Mutations in a minibinder against a Luteimonas DUF2188 domain-containing protein

Target sequence: MSRELIEIEAVGDGWLVRSGDACQVFVTKFQAIEQAYMLATRRYVQTGCPTGVQVPVSGSGPVIVGTCG

Starting binder, 93 residues: NNDEEEEEELLARLQAARMEILRALYKISEEDFEKLMNNPETKKIYEEFLERLERATSLEEILELFSEFVSQVYPEEMREIFFKFVKKRFPLQ

The site on the target combines a helical face, running from K29 to V45, with strands and loops from V55 to G69. Initially, binder helix 1 lies across both parts, helix 2 meets target K29 and the stretch from V57 to V65, and helix 3 reaches target S60, I64 and R3. All structures and effects described here are computed, not measured. Each design adds binder mutations to the best design so far and is compared with it.

Design 1. Once K27L+L50K is introduced, the predicted interaction weakens sharply. Binder K27 originally rests against target F30, and binder L50 against target I64. The variant cannot be placed reliably, so its contacts are unknown. A charge beside nonpolar I64 may be costly, but the two effects cannot be separated.

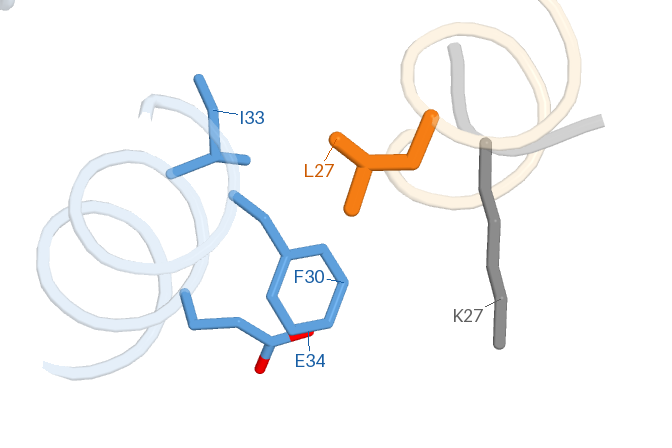
K27->L near target F30, I33 and E34, with the old side chain gray, the new one orange and target residues blue. Only one of the repeated predictions is pictured each time, with dashes for its possible hydrogen bonds; a bond that most other predictions lack is treated as absent in the text.

Design 2. L22F+Y26I is predicted to leave binding about the same. In helix 1, F22 keeps the leucine's contacts with target V65 and G66 and adds Y37. I26 retains target I33 but gives up the tyrosine's contact with V65 and its hydrogen bond to K29. Gains and losses may cancel, and the starting binder is kept.

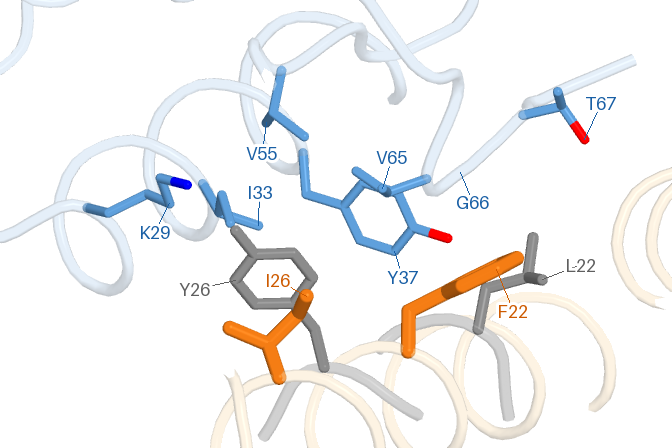
L22F+Y26I with target K29, I33, Y37, V65 and G66.

Design 3. R23->N diminishes predicted binding. The arginine lies against target Y37 and forms a salt bridge with target E34. The variant has no dependable modelled position, but a short, neutral asparagine would lack both the reach and the charge for that bridge.

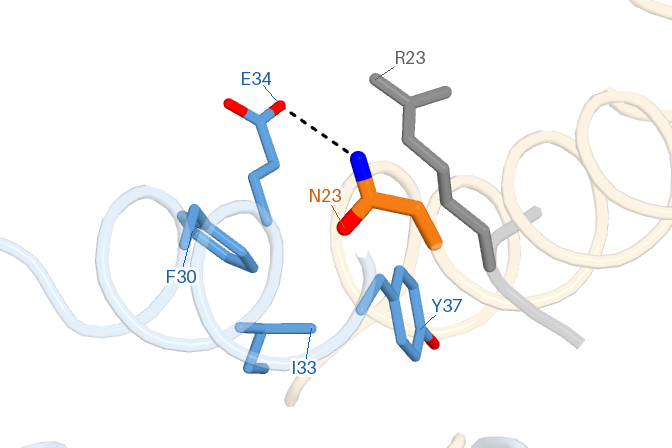
R23->N with target F30, I33, E34 and Y37.

Design 4. K27E+N38A is expected to strengthen binding greatly and becomes the best design so far. E27 only grazes target F30, and A38, in helix 2, loses the asparagine's hydrogen bonds to the backbone of target S58 and S60. Elsewhere, binder Q15 gains a hydrogen bond to target T41, and binder R18 meets target Y37. Looser local contacts may let the binder settle differently, though neither mutation can be credited alone. The contacts that follow reflect this adjusted fit.

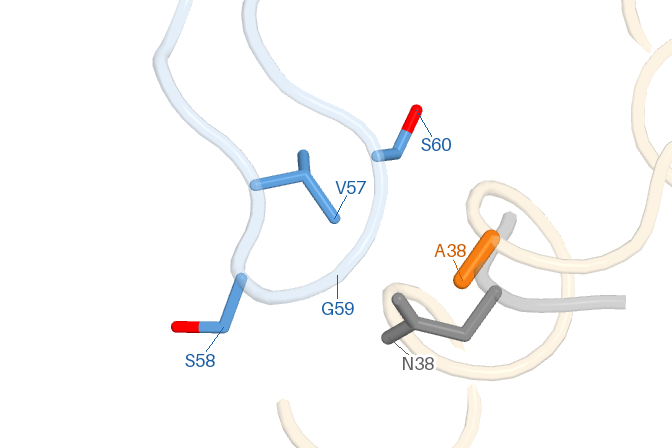
N38->A beside target V57, S58, G59 and S60.

Design 5. With M19L+E34D, the modelled interaction weakens. L19 touches target F30, E34 and Y37, much as methionine does. Binder D34 keeps the salt bridge to target K29 and the contact with V57, although its shorter chain no longer lies along K29. These small differences do not clearly explain the decline.

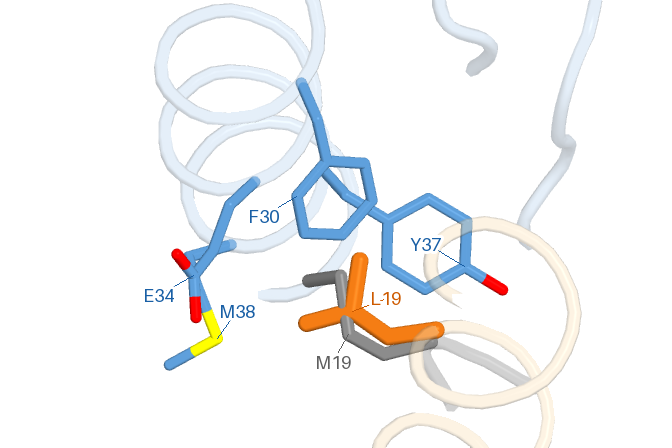
M19->L with target F30, E34, Y37 and M38.

Design 6. Q15->F is predicted to worsen binding. The glutamine, in helix 1, hydrogen-bonds to target Y37 and T41 and touches C68. Phenylalanine sits against Y37, M38 and T41 but cannot form those bonds, and binder R18 loses target Y37. Nonpolar contact appears to be a poor substitute for an amide beside these hydroxyl groups.

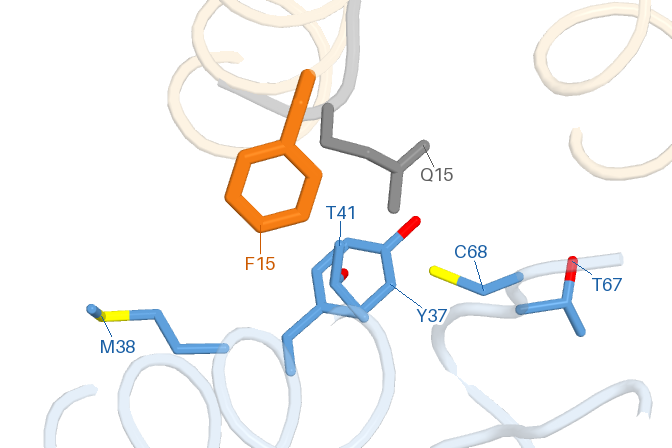
Q15->F with target Y37, M38, T41 and C68.

Design 7. F33Y+Y46S greatly diminishes predicted binding. In helix 2, Y33 turns a marginal contact with target V65 into a closer one, with a hydrogen bond to its backbone. In helix 3, S46 loses the tyrosine's own contact and backbone bond with V65 and makes no stable replacement. The loss at 46 plausibly outweighs the new bond, although this pair cannot establish that.

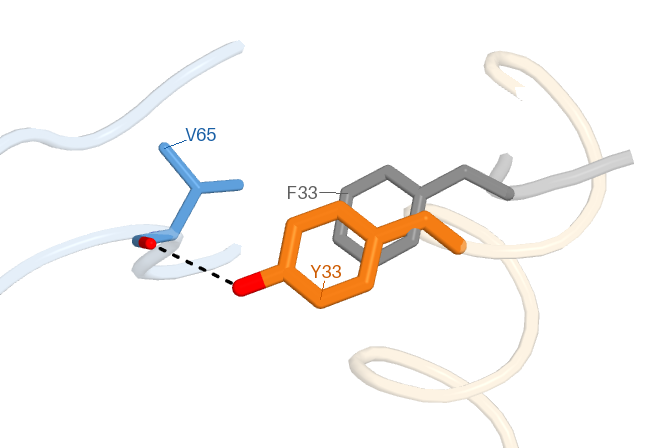
F33->Y beside target V65.

Design 8. Y26Q+E54D is expected to weaken binding severely, and the variant's placement is uncertain. Beforehand, binder Y26 covers target K29, F30 and I33, while binder E54, in helix 3, touches target C68 and hydrogen-bonds to the G69 backbone. Glutamine offers less nonpolar surface and aspartate less reach, so either could be responsible.

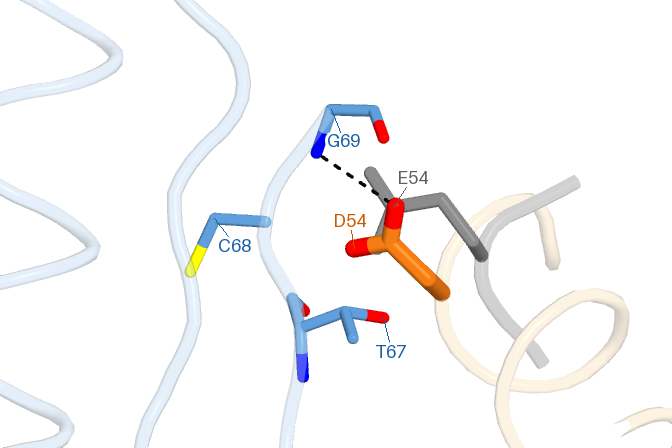
E54->D near target T67, C68 and G69.

Design 9. Once R23->K is introduced, the computed interaction becomes much weaker. Lysine preserves both the contact with target F30 and the salt bridge to target E34. However, binder R18 loses target Y37 and binder Y26 loses target K29, while other helix 1 contacts form. Charge alone seems insufficient, and arginine's broad, flat guanidinium group may help position the helix.

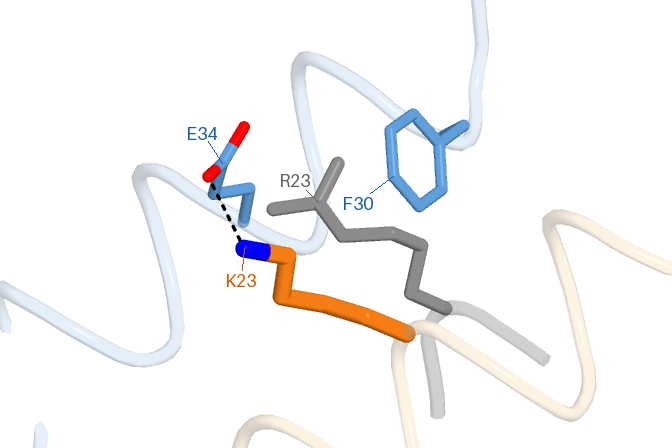
R23->K with target F30 and E34.

Design 10. M37->L is predicted to improve binding and is carried forward in the best design so far. In helix 2, methionine touches target V63, whereas leucine touches both V57 and V63. Its branched, less flexible side chain probably fits the space between these valines more closely.

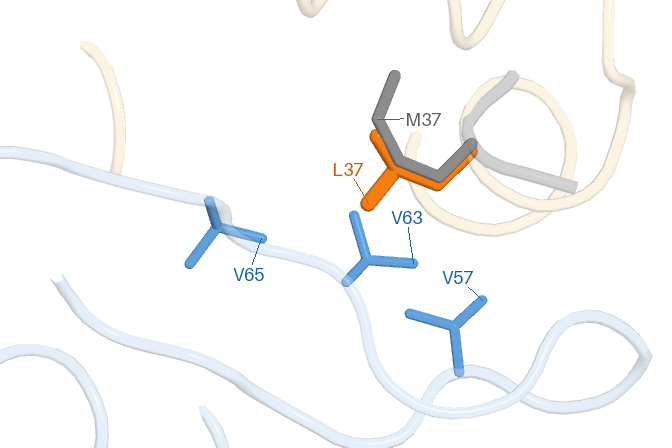
M37->L with target V57, V63 and V65.

Design 11. R23->K, now alongside L37, greatly diminishes predicted binding. Lysine stays against target F30, but this time the salt bridge to target E34 disappears. Binder R18 and Y26 again lose target Y37 and K29, respectively. Because lysine fares poorly with or without the bridge, arginine's shape probably matters as well as its charge.

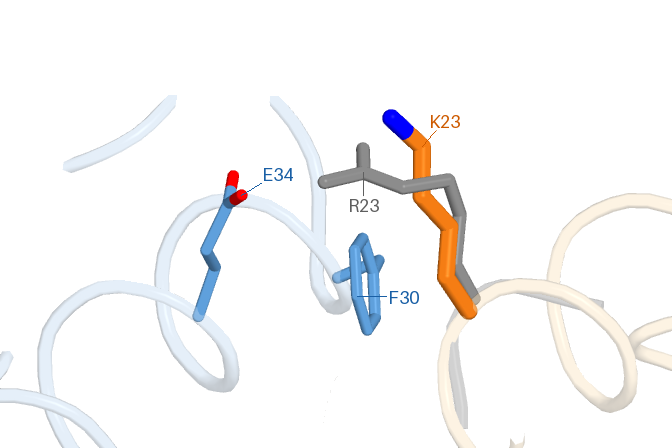
R23->K in the L37 binder, with target F30 and E34.

Design 12. L37F+L50V is expected to weaken binding. F37 keeps target V63 but loses V57, while V50, in helix 3, touches target T67 in place of V65. Both remain hydrophobic, which suggests that size and shape matter against these valines, though the share of each mutation is unknown.

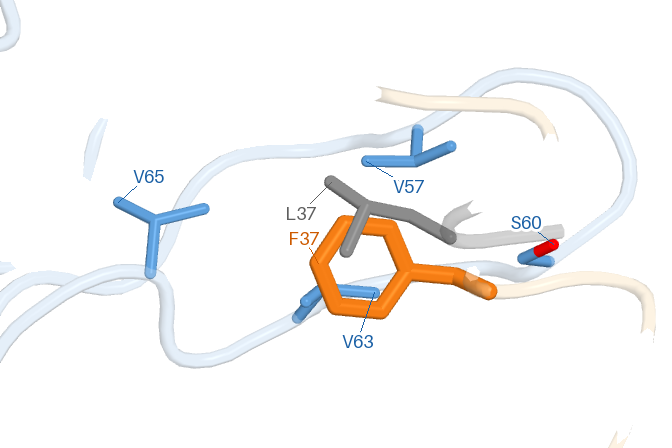
L37->F with target V57, S60, V63 and V65.

Design 13. With Y46->N, the predicted interaction weakens sharply. Tyrosine lies against target V65 and hydrogen-bonds to its backbone, whereas asparagine only brushes I64. Binder Q15 also loses close contact with target T41 and C68. As with the earlier serine, a small polar residue seems unable to reach the strand and anchor helix 3.

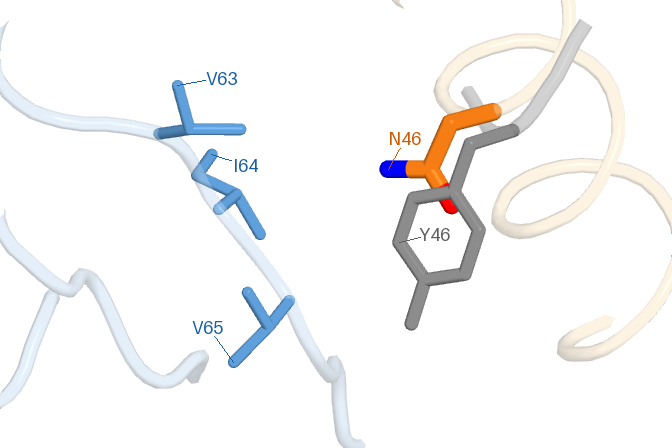
Y46->N with target V63, I64 and V65.

Design 14. R23K+E34D makes computed binding much worse. Binder K23 retains its salt bridge to target E34. Binder D34 retains its bridge to target K29 but loses V57, and binder Q15 loses its hydrogen bond to target Y37. Lysine at 23 is already strongly unfavorable alone, so the aspartate's contribution is unclear.

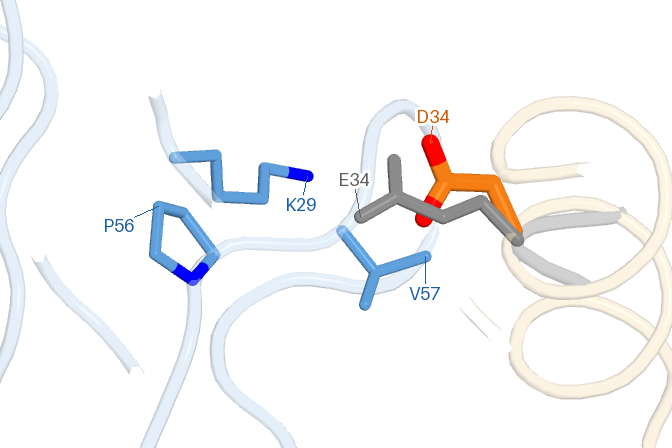
Binder E34->D with target K29, P56 and V57.

Design 15. L22R+K43R greatly diminishes modelled binding. R22 leaves target V65 for Y37, while R43, in helix 3, keeps target V63 and adds a hydrogen bond to S60. Binder Q15 loses its hydrogen bonds to target Y37 and T41. Since phenylalanine at 22 is tolerated in an earlier pair, a charge at this nonpolar spot is a plausible but unproven cause.

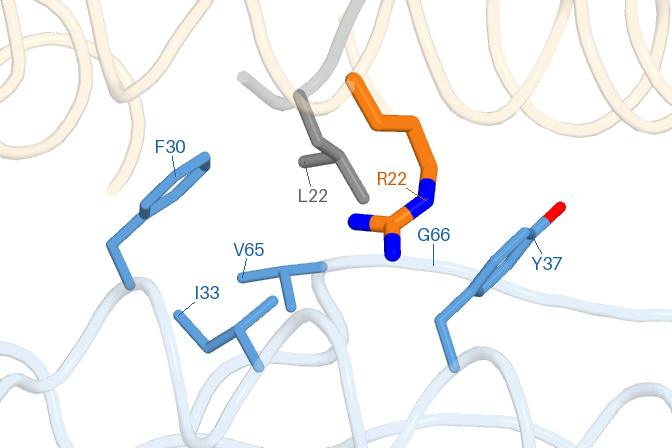
L22->R with target F30, I33, Y37, V65 and G66.

Design 16. Y26A+K43M is expected to weaken binding severely, and no reliable binding arrangement emerges. Alanine removes the ring that covers target K29, F30 and I33, and methionine removes the charge from the residue touching target V63. The outcomes with isoleucine, glutamine and alanine are consistent with a need for hydrophobic bulk at 26, but each comes with a second mutation.

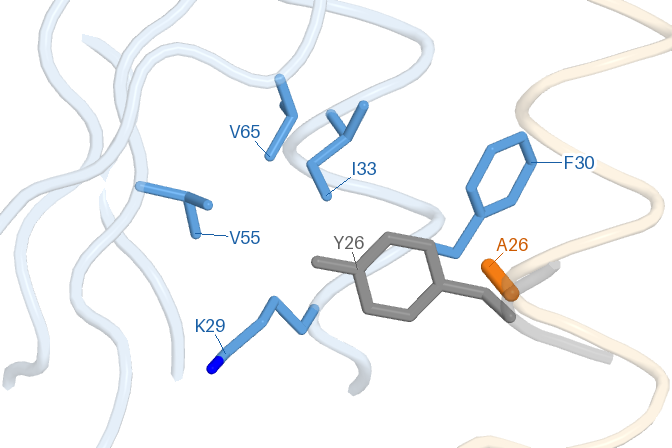
Y26->A laid onto the earlier design's pose, with target K29, F30, I33, V55 and V65.

The best design overall is design 10, which carries K27E+M37L+N38A. Its interface is modelled with confidence, and its predicted binding is far better than that of the starting binder.

Final sequence: NNDEEEEEELLARLQAARMEILRALYEISEEDFEKLLANPETKKIYEEFLERLERATSLEEILELFSEFVSQVYPEEMREIFFKFVKKRFPLQ

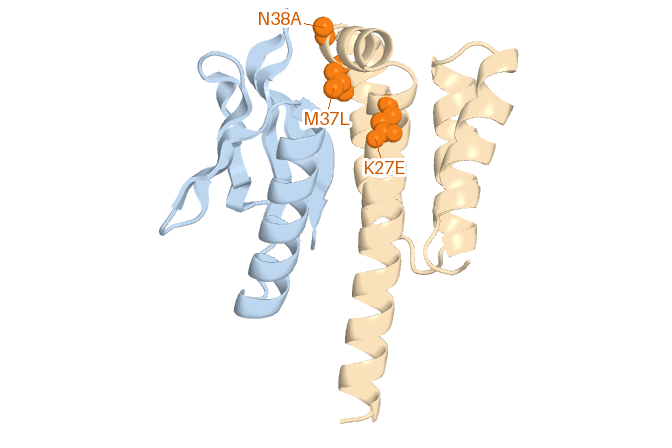
The final complex, with the target pale blue, the binder pale orange and the side chains that differ from the start as orange spheres.

Against the target's helical face, the predictions favor glutamine at binder position 15, bonding to target Y37 and T41, and arginine at 23, meeting target F30 and E34. Against the strands, they favor leucine at 37, between target V57 and V63, and tyrosine at 46, bonding to the V65 backbone. Each of these preferences rests on designs that change only that position.

Paired mutations give more tentative support to hydrophobic residues at binder 22 and 50 against target V65, a bulky hydrophobic residue at 26 against target I33, and glutamates at 34 and 54 to reach target K29 and G69. E27 and A38 are favored together, despite making little contact. The predictions argue against replacing R23, even with lysine, against a small polar residue at 46, and against trading the amide at 15 for a phenyl ring. Charges at 22 and 50 are also best avoided, on weaker evidence.